Client: The target is the competence protein ComFB from Bacillaceae: MTVFNMMEILAKEILDRHWDHLGMPCSCATCRNDVLALLLNALPPRYVSTEKGQMFVKAAALNEQFRVDLLQELYRAARAVAARPSHPLAGENGA

The starting antibody Fv is: VH: EVKLVESGGGLVQPGGSLSLSCAASGFTFRNFAMTWVRQPPGKALEWLALIINLNKDSTTEYSASVKGRFTISRDNSQSILYLQMNALRAEDSATYYCTRTDLDGLYFDYWGQGTTLTVSS VL: DIQMTQSPASLSVSVGETVTITCRATKNIGKTLAWYQQKQGRSPQLLVYAADKLEDGVPSRFSGSGSGTQFSLRINSLQSEDFGNYYCQHNSILSHTFGGGTKLEIK

Backbone model:
Amino acid sequence: MTVFNMMEILAKEILDRHWDHLGMPCSCATCRNDVLALLLNALPPRYVSTEKGQMFVKAAALNEQFRVDLLQELYRAARAVAARPSHPLAGENGA
Amino acid sequence: EVKLVESGGGLVQPGGSLSLSCAASGFTFRNFAMTWVRQPPGKALEWLALIINLNKDSTTEYSASVKGRFTISRDNSQSILYLQMNALRAEDSATYYCTRTDLDGLYFDYWGQGTTLTVSS
Amino acid sequence: DIQMTQSPASLSVSVGETVTITCRATKNIGKTLAWYQQKQGRSPQLLVYAADKLEDGVPSRFSGSGSGTQFSLRINSLQSEDFGNYYCQHNSILSHTFGGGTKLEIK
């Protein structure tokens, strides 16, 4: 029986949609994954095991307040990564 | 009909303090980031501060020119944005604009009419 | 840390002409750039977002272009109501920078 956190799909979708708008100092895969991890850790999980459960969570995600809350947490996560990147930024130690 | 109205501008001596407010209507205030931008007479626009509302707290950011002297805050129940300005200097003389910031792109889609601060020696 | 250089600083033109205003970023900012119009005695208004997307209600004679470090605002067939100041702006989670502005005057 497969159980997964539907928030992983929803968070990845909003990150993908907004990534280019964030203006991150570094857009590498490591920084992107760090933002996604912080975002997911800030969100209550929505575990599902059925297609009906998936449809329920997706329908709730159409709620405007839910979308705004997700965006606000995305910006918080992005700021945290931008302030403390896991690696040296391009141009800090060379070309 | 989105509307932003700034108030509280005036004449202040150097070193003084002043609080600006911005009354918002026509939208769900808590769902938007809010920003202060200023414009000295005859000069370019300058971003000052941003506040993003979260459920339990808020995230603020300041330009280097005002950090430590200015404080942005908001009252979501009254739909009012504030800017507390301390240790004012002559270079703070400007028209101050309240703006609504759309979280989808961080662009300033609605602006108030502005309120003018003059810091005279 | 990111600076926006806008040119020209002023431009004197006639109604009906086509003008282009440019904005240069000191680092690659992708398409995170907006253009604002500020008419005399008025507050700014958003014209273009995401470098090339026209805000609702803005006349189609305005267009934005560019990506990376070089951006342009083009006004075709200038109208009398188009005179005023134009600003480019980069806005991201850590960088909030306006260009120096372009004053568009009637010749």

Where do they meet?

Consultant: At a mostly helical site formed by target H18 to P25 and Q65 to A82. I mark antibody residues HC or LC for heavy or light chain, numbered sequentially along each; unmarked residues are the target's. HC I52, HC L103, HC L106 and LC I93 gather around Y75, while HC D104, HC D57 and HC E61 form salt bridges with R67, R76 and R79, respectively. All structures and effects of replacements here come from computer prediction, not measurement.

Client: What comes of LC T to Y at position 32 with LC S to L at position 92?

Consultant: The pair is predicted to weaken binding greatly. In the starting design, LC T32 rests against H21 and LC S92 against G23. The variant cannot be placed reliably, so its contacts are unknown. The larger side chains may crowd this edge of the site, but I cannot separate their effects.

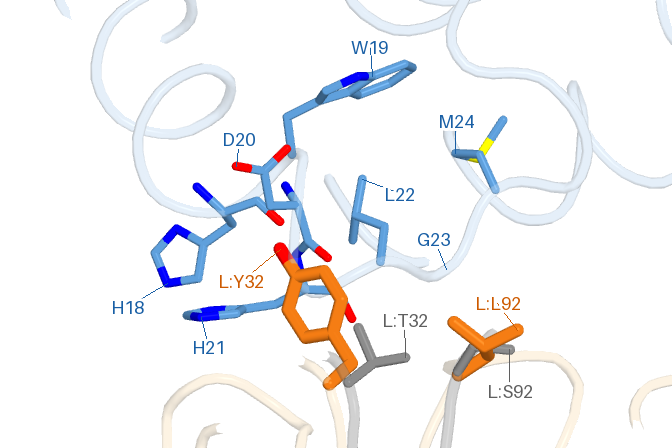
LC T to Y at position 32 and S to L at position 92, overlaid on the earlier pose near H21 and G23, with old side chains gray, new ones orange and target residues blue. In every panel, a dashed line is a polar contact in that particular model; a bond that most other predictions lack is treated as absent in the text.

Client: And HC L to T at position 103?

Consultant: It scores far below the incumbent, our best design so far. HC L103, in CDR-H3, lies against L71, Q72 and Y75, and its backbone hydrogen-bonds to Y75. No dependable pose emerges with threonine, which is probably too short and polar to cover that patch.

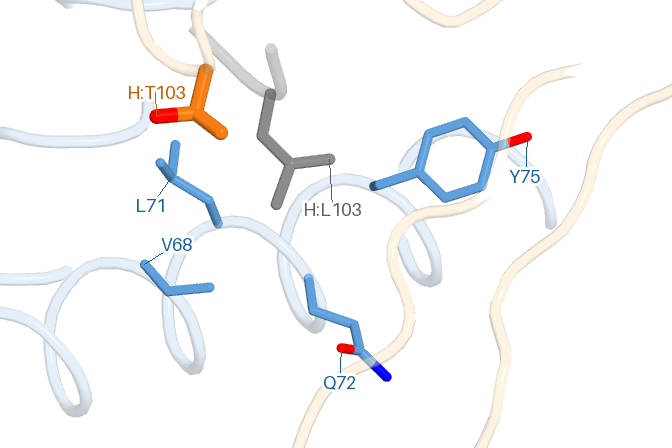
HC L to T at position 103, beside L71, Q72 and Y75.

Client: How about HC I to H at position 52 with LC S to V at position 92?

Consultant: That comes out far behind in the prediction. HC I52 normally contacts Q72 and Y75, and LC S92 meets G23; the variant's placement is uncertain. Histidine brings polarity to a hydrophobic contact and valine removes a hydroxyl, so either could be responsible.

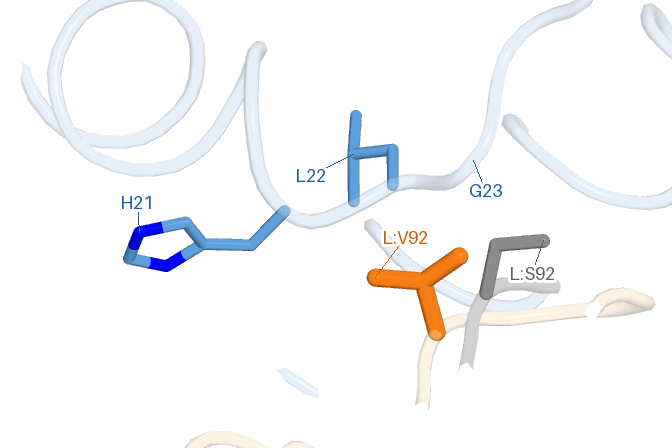
LC S to V at position 92, near H21, L22 and G23.

Client: What if HC D to Q at position 57 accompanies LC T to Y at position 32?

Consultant: The design is predicted to bind worse. Neutral glutamine cannot keep the salt bridge from HC D57 to R76, and tyrosine adds bulk where LC T32 meets H21. There is no trustworthy pose to inspect. Both rounds with this tyrosine fall behind, which makes it suspect, though neither isolates it.

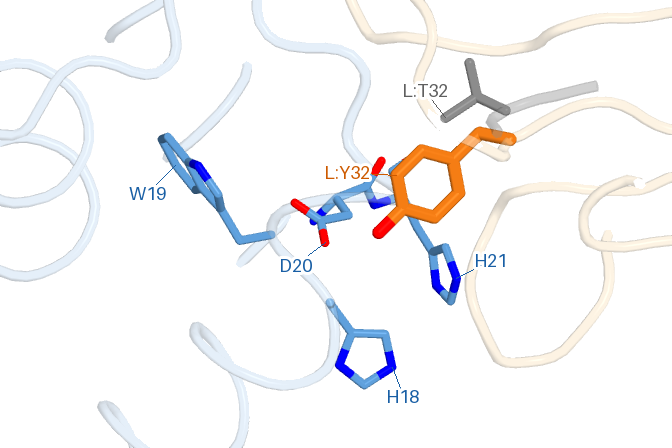
LC T to Y at position 32, overlaid on the earlier pose near D20 and H21.

Client: How does HC L to E at position 106 fare?

Consultant: It is predicted to impair binding, so the starting design remains the incumbent. HC L106 leans on the ring of Y75, and with glutamate the complex has no reliable arrangement. A charged group next to that ring would probably give up surrounding water without gaining a suitable partner.

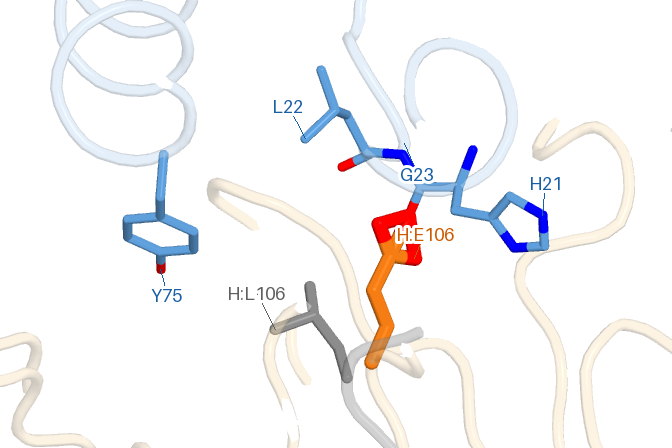
HC L to E at position 106, near H21, L22 and Y75.

Client: What does LC S to T at position 92 do?

Consultant: It is predicted to improve binding and becomes the incumbent. This CDR-L3 residue keeps its G23 contact and now reaches H21. HC L106 also gains H21, LC T32 gains D20, and the backbone hydrogen bond of LC I93 moves from L22 to H21. Adding a methyl while keeping the hydroxyl may give a snugger fit. HC L103 loses L71 and HC D57 loses its bridge to R76, so that bridge appears dispensable.

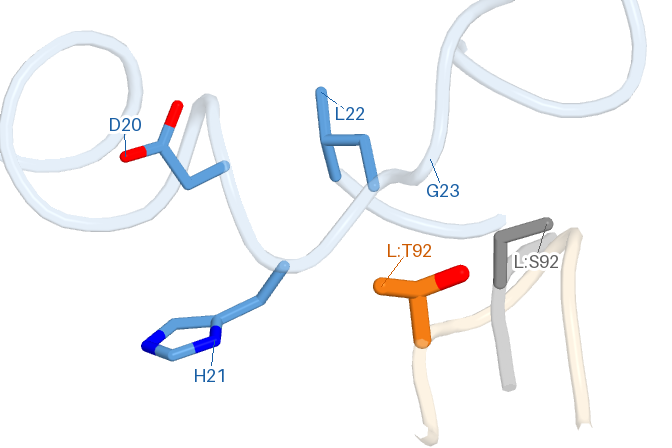
LC S to T at position 92, beside H21 and G23.

Client: And HC K to Q at position 56 with HC D to E at position 104?

Consultant: Together they score above the incumbent, and both are carried forward. HC D104 hydrogen-bonds to H18, bonds through its backbone to H21 and pairs with R67. Glutamate keeps all of that, adds a backbone hydrogen bond to H18, and settles against H18, R67 and L71. Its extra methylene plausibly lets the same charge reach further into the site. HC position 56 has no lasting target contact as lysine or glutamine, although removing a positive charge near an arginine-rich helix could help. The contacts point toward the glutamate, but this round cannot divide the credit.

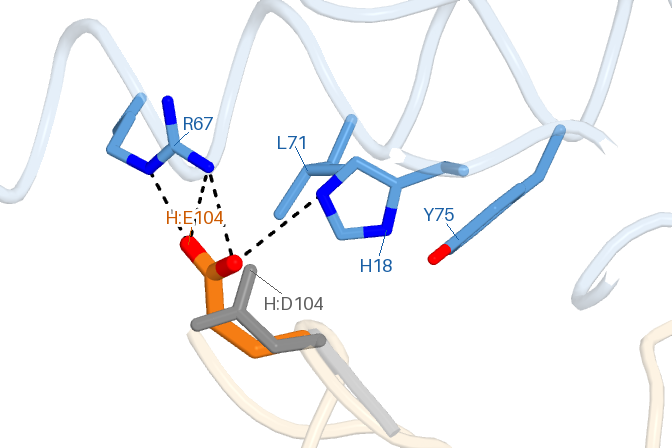
HC D to E at position 104, among H18, R67, L71 and Y75.

Client: What happens with HC L to N at position 54?

Consultant: This is predicted to strengthen binding, and it joins the incumbent. Leucine in this CDR-H2 position touches Q72 and R76, whereas asparagine keeps only R76. The gains lie elsewhere: HC N55 now hydrogen-bonds to the backbone of A42 and, through its own backbone, to E73, while the backbone of HC R30 bonds to Q72. My inference is that the polar residue lets the loop sit differently, bringing its neighbour within bonding distance.

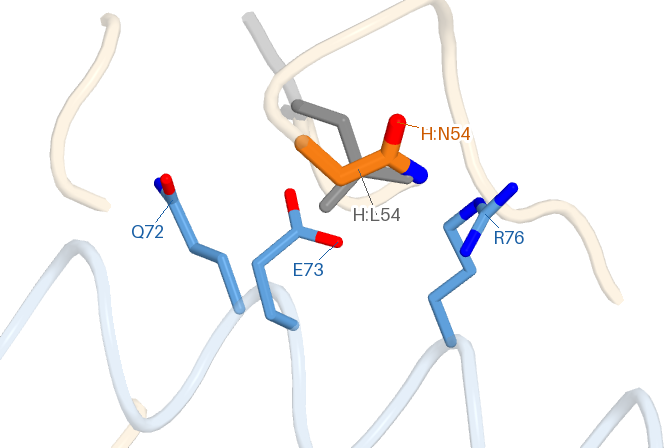
HC L to N at position 54, near Q72, E73 and R76.

Client: And HC A to F at position 33?

Consultant: The variant is predicted to bind much worse. Neither alanine nor phenylalanine at this CDR-H1 position makes a consistent contact with the target. Yet HC R30 loses its bond to Q72, HC N54 leaves R76, and HC N55 loses its bond to A42. The large ring probably displaces the surrounding loops, which suggests that a residue can matter simply by leaving room for others.

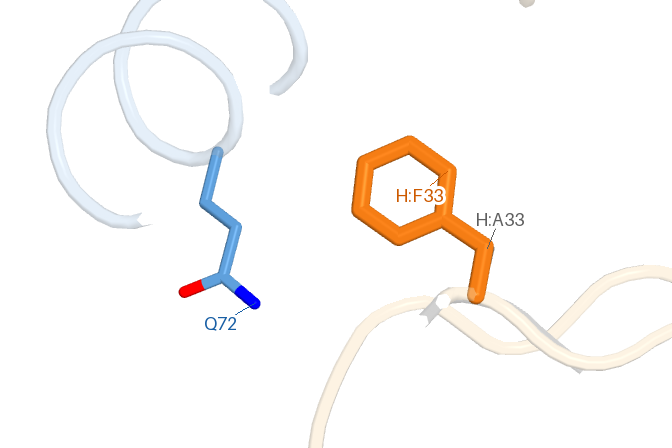
HC A to F at position 33, with Q72 nearby.

Client: What about HC I to R at position 52?

Consultant: It comes out far behind in the prediction. Isoleucine sits against Q72 and Y75, and the arginine variant cannot be positioned with any confidence. A long, positive side chain seems a poor substitute for a compact hydrophobic one here, especially with R79 close by.

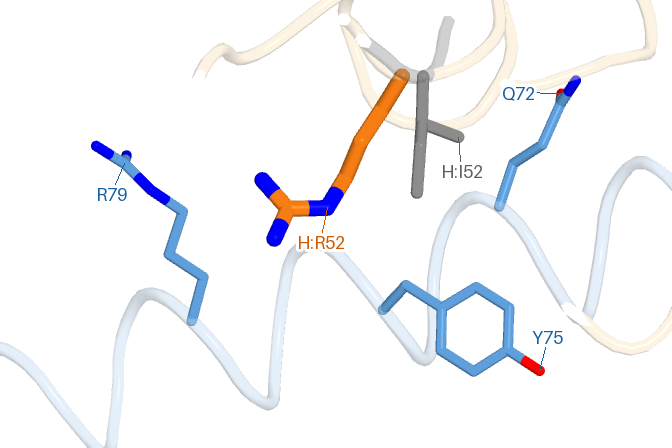
HC I to R at position 52, overlaid on the earlier pose near Q72, Y75 and R79.

Client: Suppose HC I to R at position 52 comes with HC G to D at position 105?

Consultant: That combination also scores far below the incumbent. This time there are contacts to read: HC R52 gives up Q72 and Y75 and lies against R79, putting like charges together. HC G105 only grazes H21, while the aspartate meets Y75. New hydrogen bonds link HC N53 and HC Q56 to Q72 and HC N55 to R76, but the contacts of HC R30 with Q72, HC N54 with R76 and HC N55 with A42 disappear. Arginine alone already brings a large drop, so the aspartate's own effect is unclear, except that it offers no rescue.

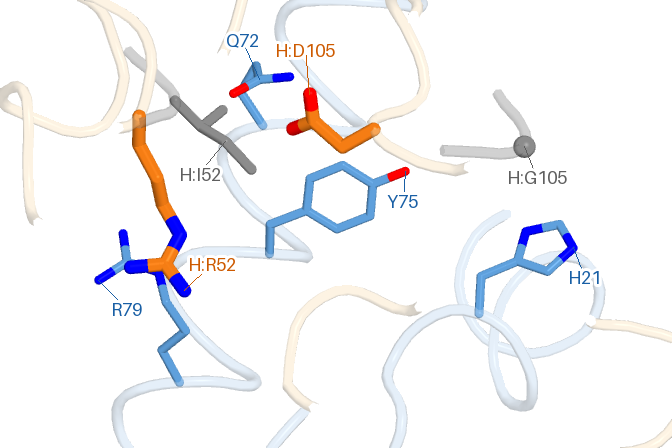
HC I to R at position 52 and G to D at position 105, with H21, Q72, Y75 and R79.

Client: How does HC T to R at position 59 turn out?

Consultant: It is predicted to impair binding severely. Threonine rests against R79, whereas arginine lies on R76 with its charge close to both R76 and R79. HC N55 loses its bonds to A42 and E73, and HC R30 trades its bond to Q72 for one to Q65. Repulsion from the target's arginines is the likely cause of the disturbance.

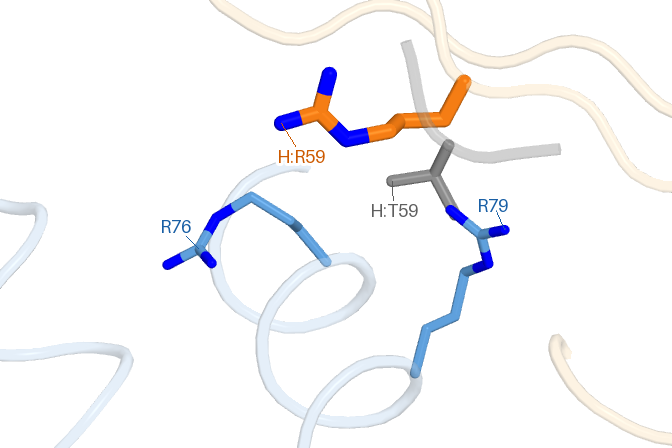
HC T to R at position 59, beside R76 and R79.

Client: And LC H to Q at position 96?

Consultant: That scores below the incumbent. Neither side chain holds a contact with the target, so direct contacts do not explain it. Elsewhere, HC E104 loses its backbone bond to H21, HC L106 parts from H21, and LC L94 loses a backbone bond to L22. The histidine may help support CDR-H3 and CDR-L3 from within the antibody.

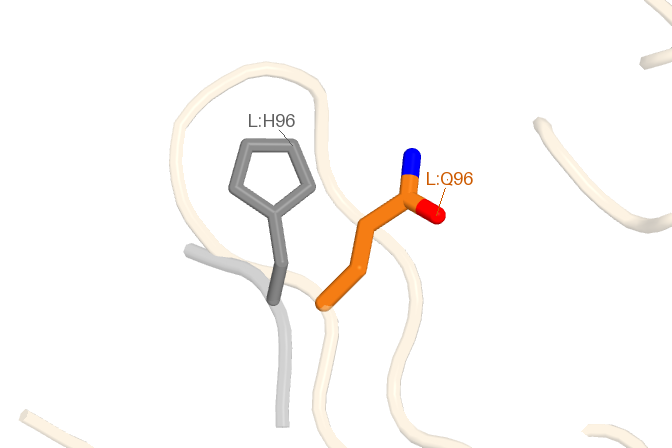
LC H to Q at position 96, with no target residue close enough to be drawn.

Client: What follows from LC L to S at position 94?

Consultant: The prediction is about level, and the incumbent keeps its leucine. By now LC L94 touches L22, G23, M24, R79 and A82 and shares a backbone hydrogen bond with L22. Serine merely brushes G23 and R79. HC T60 also loses its backbone bond to R79, and HC E104 and HC L106 lose contacts with H21. In exchange, the backbones of HC G105 and LC N91 bond to H21, and HC L103 reaches V68. These gains may offset the losses, so a residue with many contacts is not necessarily essential.

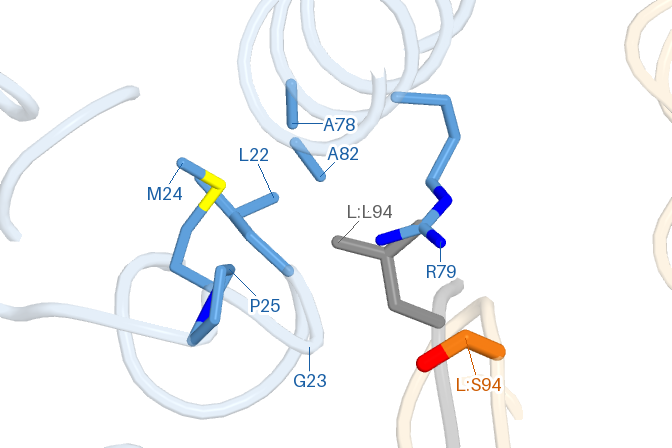
LC L to S at position 94, near L22, G23, M24, R79 and A82.

Client: And HC R to S at position 30?

Consultant: Predicted binding is essentially unchanged, so arginine stays. Both residues hydrogen-bond to Q72 through the backbone, which probably explains why the side chain makes so little difference.

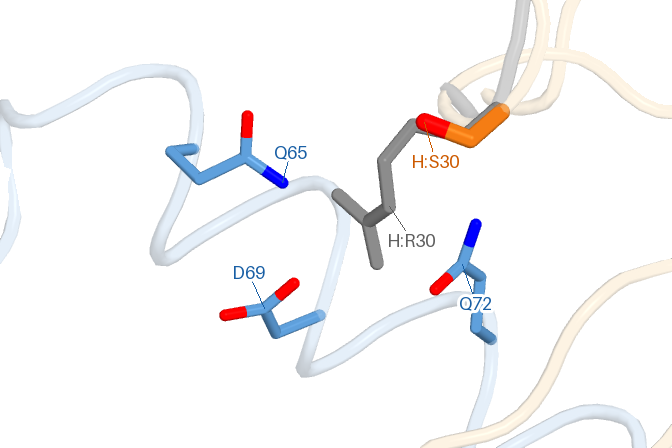
HC R to S at position 30, near Q65, D69 and Q72.

Client: What is the effect of LC I to K at position 93?

Consultant: It is predicted to weaken binding sharply. Lysine keeps the isoleucine's backbone bond to H21 and its contacts with L22 and Y75, so the immediate partners do not account for the drop. Further away, HC E61 no longer lies against R79, and HC E104 loses its backbone bond to H21 and its close fit with R67. A positive charge in the hydrophobic patch of L22 and Y75 is probably costly, and it may unsettle the wider interface.

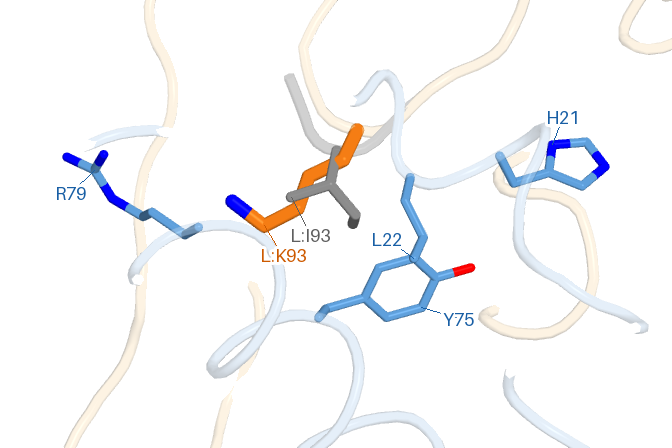
LC I to K at position 93, among H21, L22, Y75 and R79.

Client: How about HC Q to H at position 56?

Consultant: It scores about the same as the incumbent and is not adopted. Glutamine only skims R76, and histidine has no persistent contact. The position seems peripheral enough to accept either.

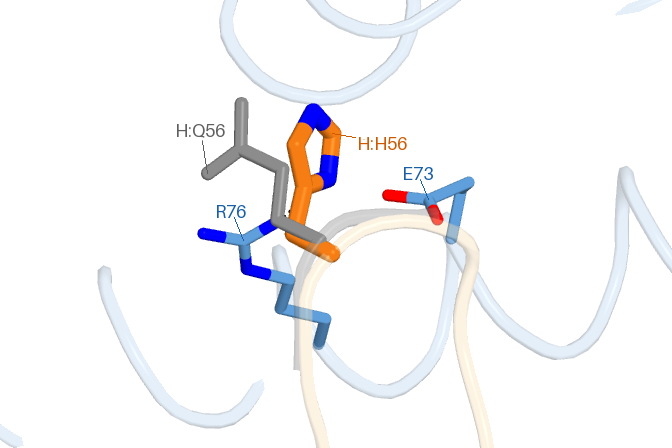
HC Q to H at position 56, near E73 and R76.

Client: And HC I to R at position 52 with LC L to M at position 94?

Consultant: This design is predicted to bind far worse. It alters both the isoleucine against Q72 and Y75 and the leucine spanning L22 to M24, R79 and A82, and no credible pose results. Arginine at HC position 52 does as badly alone, making it the likely cause; the methionine cannot be judged separately.

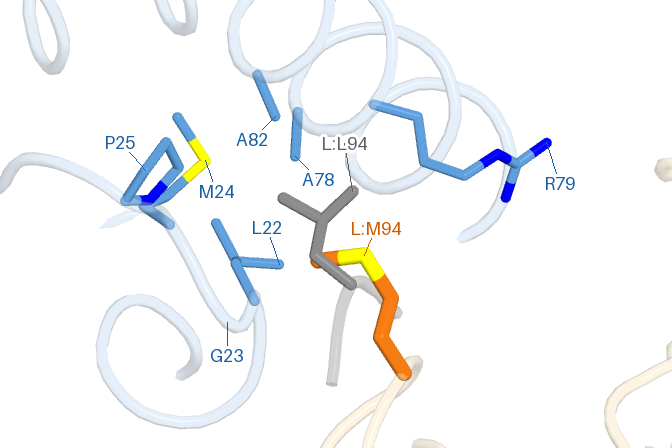
LC L to M at position 94, near L22, G23, M24, R79 and A82.

Client: Which design comes out best overall?

Consultant: The one carrying LC S to T at position 92, HC L to N at position 54, HC K to Q at position 56 and HC D to E at position 104. It scores far above the start, and its predicted interface is moderately confident. Its sequence is: VH: EVKLVESGGGLVQPGGSLSLSCAASGFTFRNFAMTWVRQPPGKALEWLALIINNNQDSTTEYSASVKGRFTISRDNSQSILYLQMNALRAEDSATYYCTRTDLEGLYFDYWGQGTTLTVSS VL: DIQMTQSPASLSVSVGETVTITCRATKNIGKTLAWYQQKQGRSPQLLVYAADKLEDGVPSRFSGSGSGTQFSLRINSLQSEDFGNYYCQHNTILSHTFGGGTKLEIK

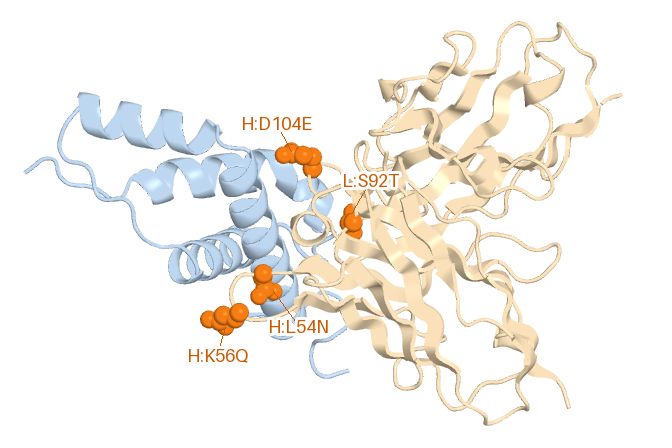
The whole final complex, with the target pale blue, the binder pale orange and the side chains that differ from the start as orange spheres.

Client: So what does this target want from a binder?

Consultant: The predictions favor a hydrophobic centre around Y75, supplied by HC I52, HC L103, HC L106 and LC I93. Every variant with a polar or charged replacement at those positions falls behind. Around that centre, they favor acidic side chains facing the target's arginines, with HC E104 reaching R67 and H18 and HC E61 pairing with R79. Modest polar residues suit the edges: threonine at LC position 92 beside H21 and G23, and asparagine at HC position 54, with HC N55 bonding to A42 and E73.

They disfavor positive charge at HC positions 52 and 59 and LC position 93, a large ring at HC position 33, and probably bulk around LC positions 32 and 92. They also favor keeping LC H96, despite its lack of direct contact. The most apparent freedom is at HC positions 30 and 56 and LC position 94, where the single replacements tried leave predicted binding about the same.